# Shaping a minibinder against DinB

A histidine that sits with two others in a cluster is the landmark of this site on the putative damage-inducible protein DinB. Nearby lie a pair of helical arginines and a strand carrying leucines. All structures here are computed, and every outcome is a prediction drawn from them rather than a measurement.

Target sequence: MLAQTDYSAWATRLVLDVCSQLTPEQLDSELGASHSSVLRTLRHIHDGERVWLRRLIEVDNVRLPPGPAPEHSFELIVQSWPELWRGYREWIEAASEDELTEEISTLLPSTVLAGGAELRVPRWQIVLHAVNHSTFHRGQIITMLRSLGVTPPATDLTFYCLTL

Starting binder, 69 residues: SYGKYAAFLTPEQLERILRYAEAVAKGEIEYTEEAVAEFAESLGTEDPVRAEFLIYDLVLLNQDAYDAR

Structure prediction before any mutation:
Amino acid sequence: MLAQTDYSAWATRLVLDVCSQLTPEQLDSELGASHSSVLRTLRHIHDGERVWLRRLIEVDNVRLPPGPAPEHSFELIVQSWPELWRGYREWIEAASEDELTEEISTLLPSTVLAGGAELRVPRWQIVLHAVNHSTFHRGQIITMLRSLGVTPPATDLTFYCLTL
Amino acid sequence: SYGKYAAFLTPEQLERILRYAEAVAKGEIEYTEEAVAEFAESLGTEDPVRAEFLIYDLVLLNQDAYDAR
């Protein structure tokens, strides 16, 4: 668990470093991805990590970095992201095996499941989903960077493992 | 039902939130902090801030569901 969340933070830092070299026009450029621009995709990744952390610890208004606002600037996202990564690390380091396997209620949209029913999942699935969700959308950012003529970072897990 | 996430809402208020979040995720409604806050206040719920947080969560989930299509 910890290696997975540490990898995700490492990969995101590399992407943010490259994205810091983009102009505001490049960050906002409509590139045909589902979230349509680099910046909007970064917001979505950040929002997802915040939502999953909140569910992992089962509180409605955890004091997390600002994240849900659809207009958040690139600078605000960069400044607030380390708090999320620390939240995942701290929770995982403290969690017992029983806490990892405990099923908790989560919210699903009606468009995914009929009736919009409450779903119960073990906490370890929430952690893996947060990592996989961010990895999926980072792949979209890699493609968008290439469309902008920008060399994307190498974010494969193998490269992270070489830094250990 | 949506359990603890919707316990402060009437069934009618929840239905309005679900439809709103879906429309936002499809790009049919403008997605800004001001627009979400205004909608949440219009619901007449006892806790419009909690309604805003629920809306943001649902928009995220709907965006991912819509993206998969």

The landmark is the target's His44, grouped with His133 and His137. The binder meets the target mainly through its third helix, assisted by its N-terminal loop and the start of helix 2. Each trial mutates the working design, meaning the best binder so far, and is judged against it.

## Trial 1

Is D64T predicted to be favourable or unfavourable for binding? Strongly unfavourable. The binder's Asp64, in helix 3, hydrogen bonds to all three clustered histidines. With threonine there, no reliable complex emerges. A neutral, branched side chain probably cannot replace a carboxylate that accepts several hydrogen bonds at once. Asp64 stays.

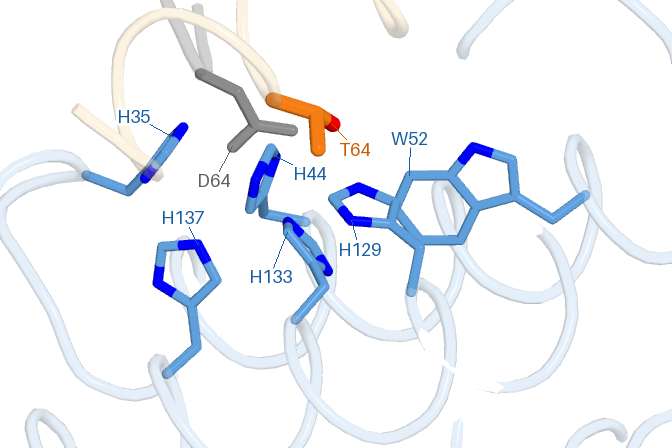
D64T near target His44, His133 and His137, with the old side chain gray, the new one orange and target residues blue. These views use one predicted model apiece and draw its polar contacts as dashes; the text counts only contacts that most of the models share.

## Trial 2

If Y5H goes into the binder, is the modelled complex more or less stable? More stable. In the N-terminal loop, Tyr5 hydrogen bonds to the backbone of target Ser105 and rests against Thr106 and Leu107. Histidine also bonds to Ser105 and keeps both neighbours, so the contacts do not clearly explain the gain. Y5H enters the working design.

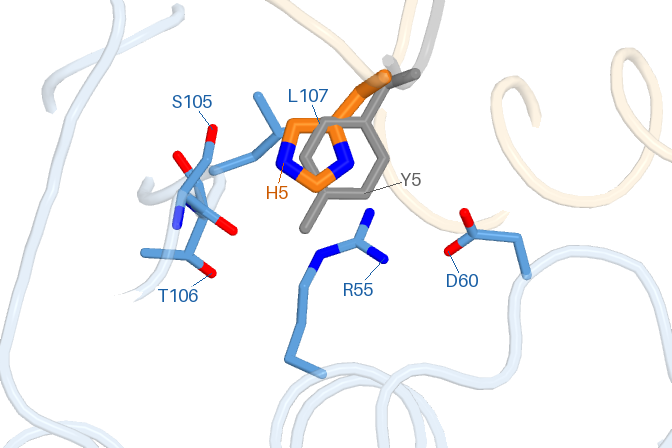
Y5H beside target Ser105, Thr106 and Leu107.

## Trial 3

Are L60I and L61Y together likely to strengthen binding? No, they are predicted to weaken it. In helix 3, Ile60 keeps the leucine's target partners, including Val51 and Trp52. Tyr61 gains a hydrogen bond to target Thr106 but loses Trp52, Leu107 and Val112. Giving up nonpolar contact may be the cost, though neither mutation is tested alone. Both leucines stay.

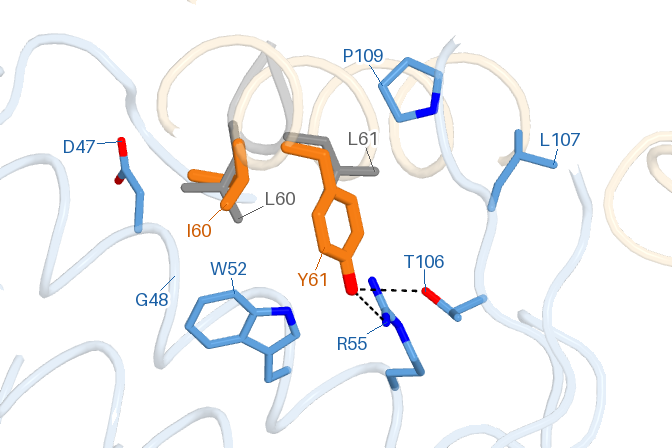
L60I and L61Y among target Trp52, Thr106, Leu107 and Pro109.

## Trial 4

Suppose F53L and L61F are present: is the binder predicted to be poorer? No, about as good as before. Leu53, in helix 3, keeps target Asn61 and Val62, exchanging Asp60 and Arg63 for Pro68. Phe61 holds target Trp52, Leu107 and Pro109, gaining Val51 while losing Leu108 and Val112. One nonpolar fit seems to replace another, and the working design is unchanged.

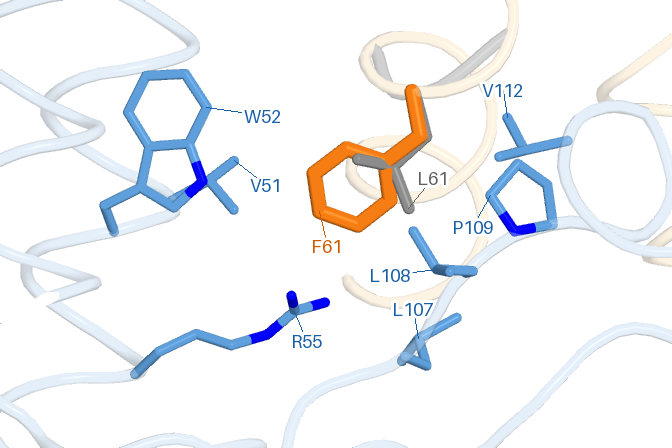
L61F among target Val51, Trp52, Leu107 and Pro109.

## Trial 5

Do H5R, E33N, F53E and D57E compromise predicted binding? They don't; they strengthen it greatly. The binder's Arg5 forms a salt bridge with target Asp60, despite lying near the like-charged Arg55. Asn33, in helix 2, gives up a salt bridge with target Arg63 and gains backbone hydrogen bonds with Pro68 and Glu71.

In helix 3, Glu53 leaves the loop that phenylalanine lay against and pairs with target Arg50 and Arg54. Glu57 keeps the bridge to target Arg55, drops the one to Arg54 and reaches Leu107. Better charge matching is a plausible reason for the gain, but no single mutation can claim it. All four are carried forward.

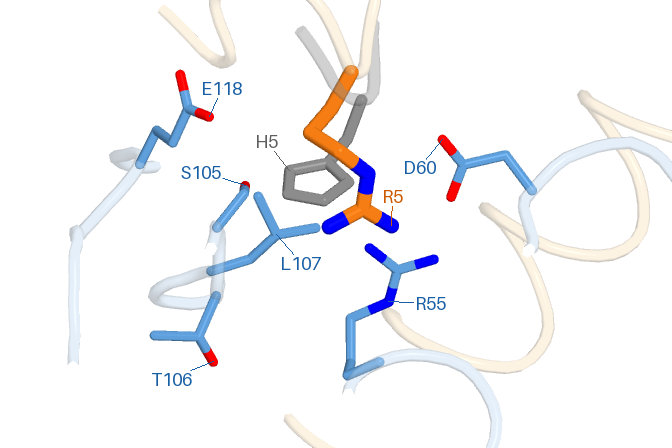
H5R near target Arg55, Asp60, Ser105 and Leu107.

## Trial 6

Is the predicted effect of E53Q on affinity positive, negative or null? Strongly negative. Glutamine is about the size of glutamate but uncharged, and the salt bridges to target Arg50 and Arg54 give way to a hydrogen bond with Arg54 alone. This single change suggests that the charge itself matters. Glu53 stays.

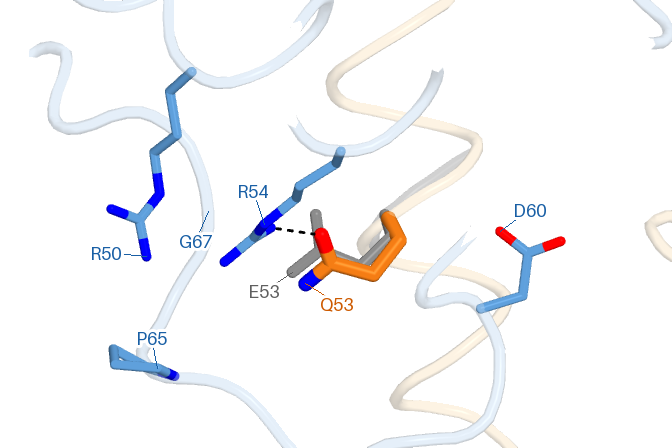
E53Q facing target Arg50 and Arg54.

## Trial 7

Are L18T and R69M favourable or unfavourable for modelled binding? Favourable. In helix 1, Leu18 lies against target Gly115, whereas threonine only grazes Ser110. At the C-terminus, methionine loses the arginine's hydrogen bond to the backbone of target Thr111.

The benefit may be indirect. The binder's Ser1 now makes backbone hydrogen bonds with target Gly115 and Gly116, and its Tyr2 switches its hydrogen bond from the backbone of Leu108 to that of Ser110. Both mutations join the working design.

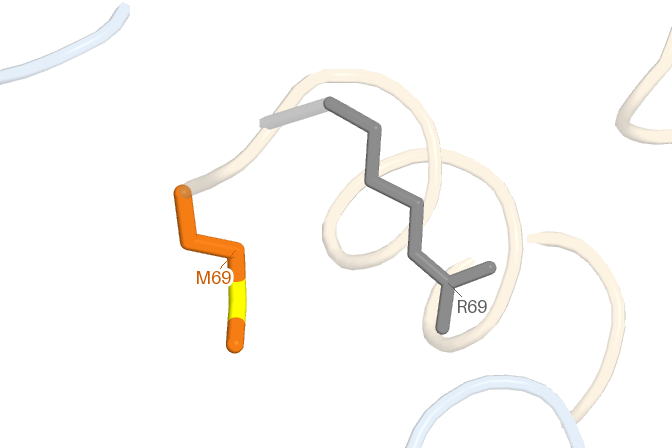
R69M, with the old binder laid onto the new pose and no target residue close enough to draw.

## Trial 8

With S1Q and N62Y in the binder, is the computed complex more or less stable? Much less stable. Gln1 loses the backbone bonds to target Gly115 and Gly116. In helix 3, Tyr62 lies against target Val112, giving up the asparagine's hydrogen bond to Thr111. Either larger side chain may crowd this target loop. Neither is kept.

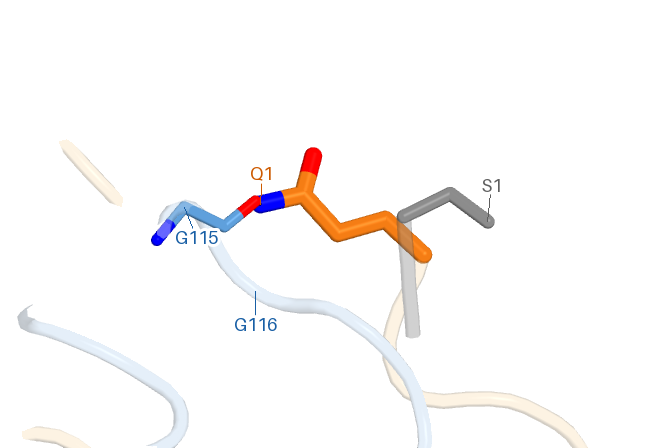
S1Q beside target Gly115 and Gly116.

## Trial 9

Are T32K, V49W, D64S and M69F likely to strengthen binding? No, the prediction is far weaker. Lys32 loses the threonine's contact with target Glu71, while Trp49 in helix 3 keeps Arg63 but trades Asn61 and Val62 for Leu64. Phe69, like methionine, has no lasting partner. Ser64 merely brushes target His44 and His133. Given trial 1, losing the aspartate is the leading suspect. The set is dropped.

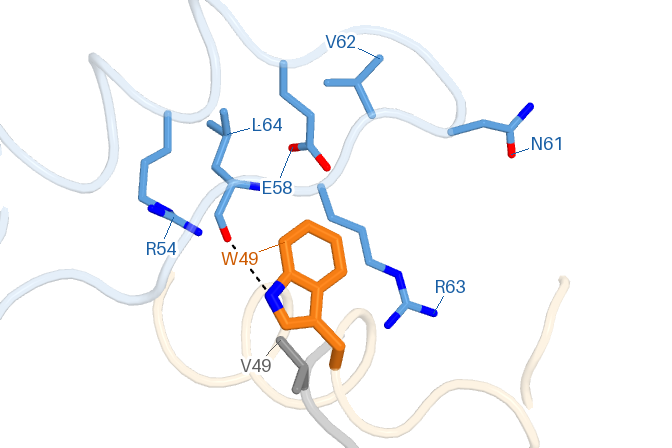
V49W near target Asn61, Val62, Arg63 and Leu64.

## Trial 10

Suppose the binder carries E22M, Y56F, L58M and D67N: is it a poorer binder in the model? Yes, far poorer. Met22, in helix 1, cannot keep the glutamate's hydrogen bond to target Ser110. In helix 3, Phe56 moves from target Pro68 to Gly67, Met58 loses a faint contact with Leu107, and Asn67 settles against Ser34. The binder's first two residues also lose their hydrogen bonds, which may contribute. None of the four is kept.

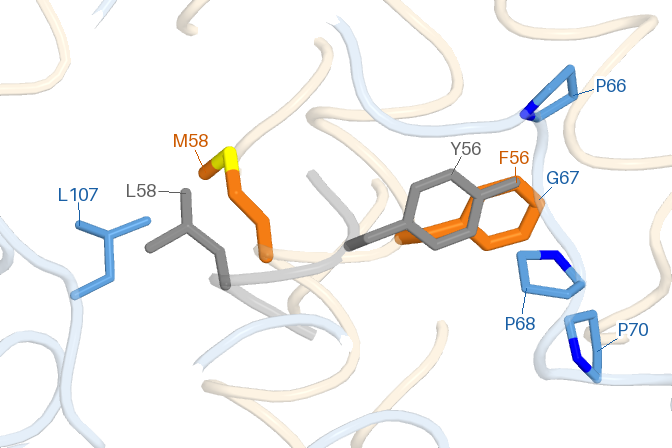
Y56F and L58M near target Gly67, Pro68 and Leu107.

## Trial 11

Do T32V, N33M, D47L and A65Q compromise predicted binding? Yes, severely. Val32 hardly reaches target Glu71, and Met33 replaces the hydrogen bonds to Pro68 and Glu71 with contact at Ala69. Leu47, in a binder loop, loses a marginal contact with target Asn61. Gln65 in helix 3 gains a hydrogen bond to target Thr111, but this apparently cannot offset the losses, which include the hydrogen bonds of binder Ser1 and Tyr2. The working design stands.

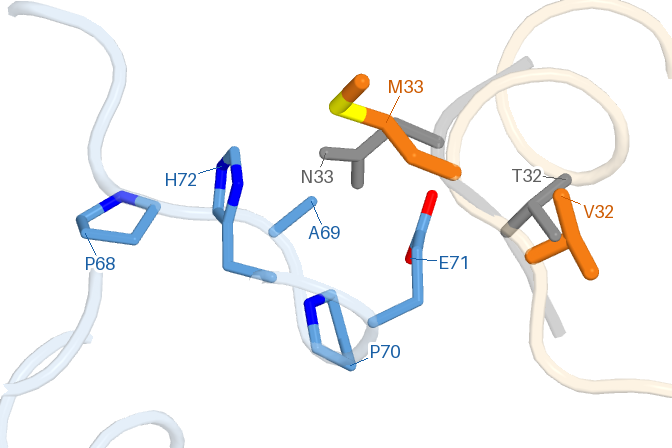
N33M and T32V along target Pro68, Ala69, Pro70 and Glu71.

## Trial 12

Is the computed effect of Y31E, L58I, L60I and Q63L on affinity positive, negative or null? Strongly negative. Glu31 loses the tyrosine's contact with target Pro70, a natural partner for an aromatic ring. Ile58 changes little, and Ile60 swaps target Gly48 for Asp47. Leu63 still touches target His44 but cannot hydrogen bond to it as glutamine does. The losses at binder positions 31 and 63 are plausible causes, and all four mutations are discarded.

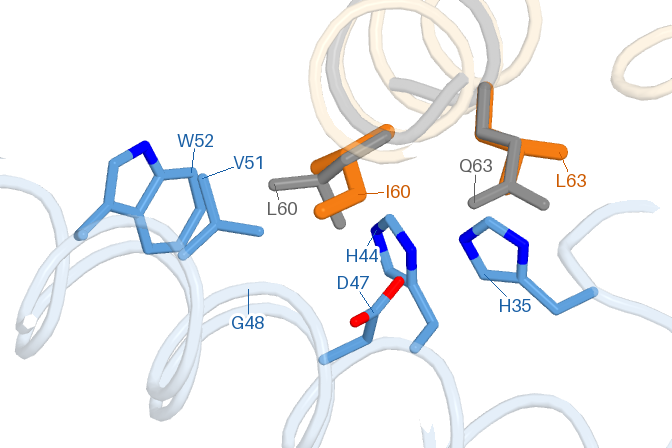
L60I and Q63L near target His44, Asp47, Gly48 and Trp52.

## Trial 13

Are S1N and E57A expected to be favourable or unfavourable for binding? Very unfavourable. Asn1 loses hold of target Gly115 and Gly116. Alanine is short and uncharged, so position 57 loses its salt bridge to target Arg55 and its contact with Leu107. The binder shifts, bringing its Phe8 and Leu9 to target Glu118, which seems a poor exchange. Ser1 and Glu57 stay.

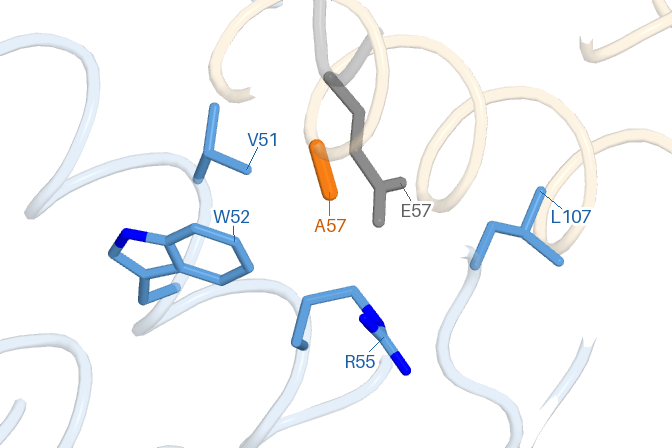
E57A near target Val51, Arg55 and Leu107.

## Trial 14

If E52K and D64E go in, is the predicted complex more or less stable? Far less stable. The charge reversal at position 52 in helix 3 removes a salt bridge with target Arg63. Glu64 bonds to target His44 and His133 but misses His137, hinting that length matters here as well as charge. The two effects cannot be separated, and neither mutation is kept.

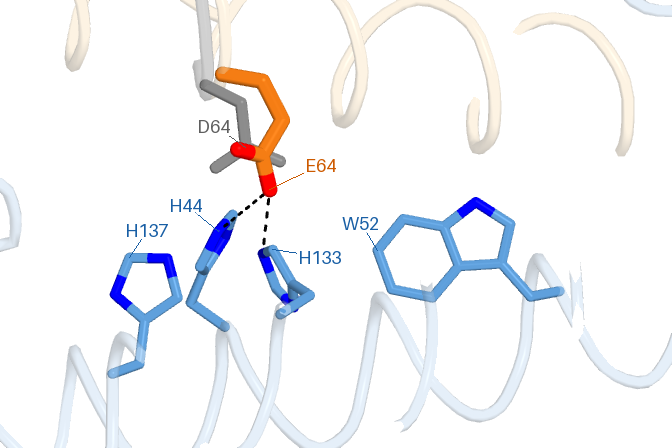
D64E facing target His44, His133 and His137.

## Trial 15

Are E22G and L54N likely to strengthen binding? No, they are predicted to weaken it greatly. Gly22 loses the hydrogen bond to target Ser110 and may loosen helix 1. Asn54, replacing a helix 3 leucine that scarcely meets the target, bonds to Arg55 and contacts Leu107. However, the binder shifts and its first two residues lose their hydrogen bonds. The pair is dropped.

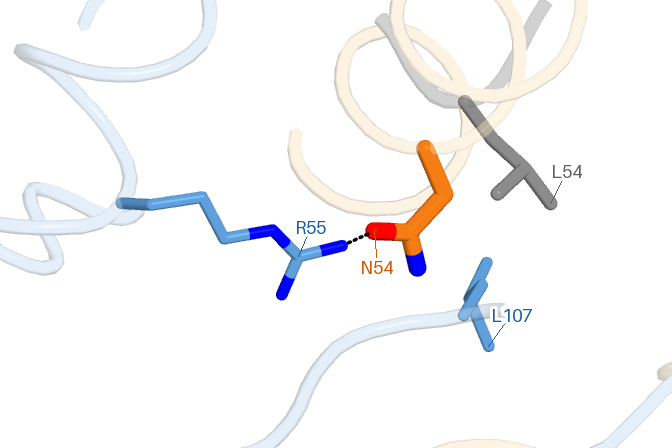
L54N beside target Arg55 and Leu107.

## Trial 16

Suppose K26D, E52P, E57I and L61K are present: is the modelled binder poorer? Yes, much poorer, with no dependable placement on the target. Lys26 in helix 1 has no regular partner to lose, but the other changes are drastic. Proline may disrupt helix 3, Ile57 cannot form a salt bridge with target Arg55, and Lys61 would bring charge against target Trp52 and Leu107. These reasons remain conjecture, and the working design stands.

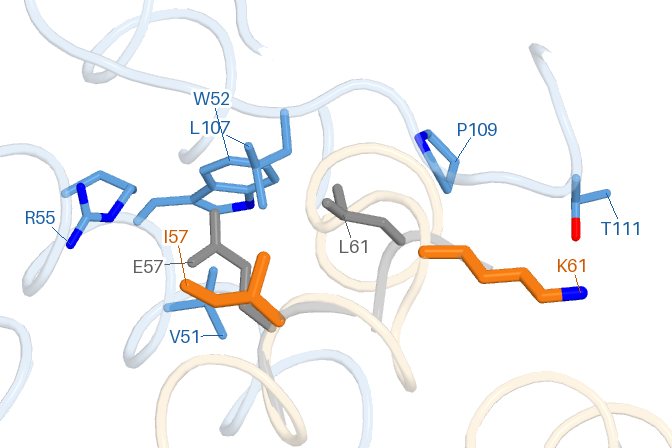
E57I and L61K, laid onto the earlier design's pose, near target Trp52, Arg55 and Leu107.

## Trial 17

Do E22M, E34D, Y56F and E57D compromise computed binding? Yes, badly. Met22 again loses target Ser110, and Asp34 in helix 2 loses a slight contact with Glu71. Phe56 keeps target Pro68. The shorter Asp57 retains its bridge to target Arg55 but no longer reaches Val51 or Leu107. The binder's N-terminus also loses hydrogen bonds, so several small losses may add up. None of these mutations is kept.

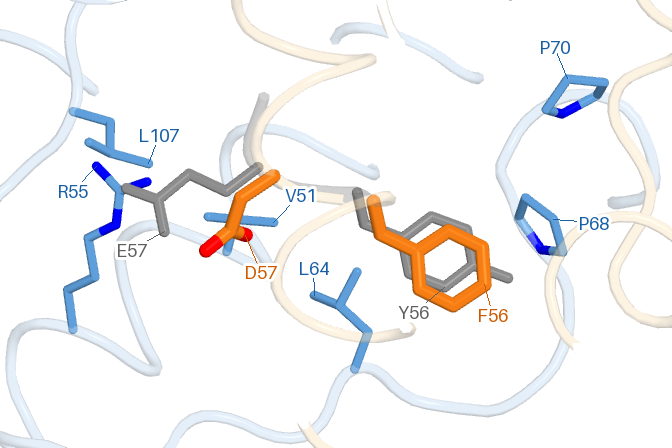
E57D and Y56F near target Val51, Arg55, Pro68 and Leu107.

## The best design

The overall best comes from trial 7 and differs from the start by Y5R, L18T, E33N, F53E, D57E and R69M. It is predicted to bind far better than the starting binder, with a confidently modelled interface.

Final sequence: SYGKRAAFLTPEQLERITRYAEAVAKGEIEYTNEAVAEFAESLGTEDPVRAEELIYELVLLNQDAYDAM

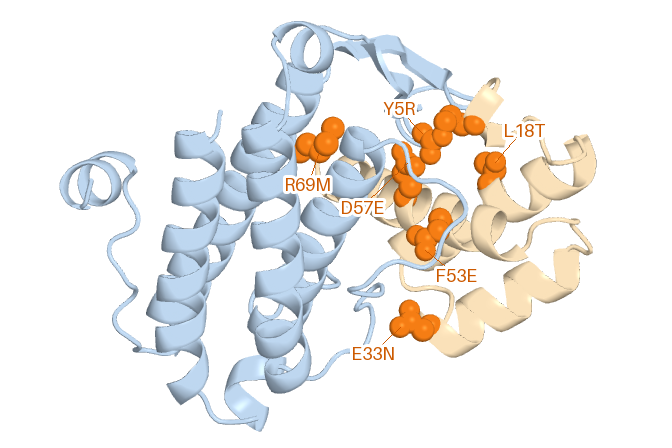
The whole final complex, with the target pale blue, the binder pale orange and side chains that differ from the start as orange spheres.

## What this target wants

The predictions favour a third helix with aspartate at position 64, facing the target's three histidines, and glutamate at 53, facing its Arg50 and Arg54. These two have the clearest support, since a single substitution at either is very costly.

Evidence from combined mutations also favours binder glutamates at 52 and 57, for target Arg63 and Arg55, and nonpolar residues at 60 and 61, against target Trp52. Leucine suits both, and phenylalanine appears tolerated at 61. Binder Asn62 and Gln63 supply hydrogen bonds to target Thr111 and His44.

At the edges, the favoured design uses Ser1, Tyr2 and Glu22 to hold the target loop from Ser110 to Gly116, and Arg5 to reach target Asp60. Its Tyr31 and Asn33 engage the target stretch from Pro68 to Glu71.

The predictions argue against neutralising or reversing the acidic residues that face arginines, replacing Asp64, and swapping hydrogen-bonding side chains for nonpolar ones. Changes that dislodge the binder's N-terminus are also best avoided, even when they add a contact elsewhere.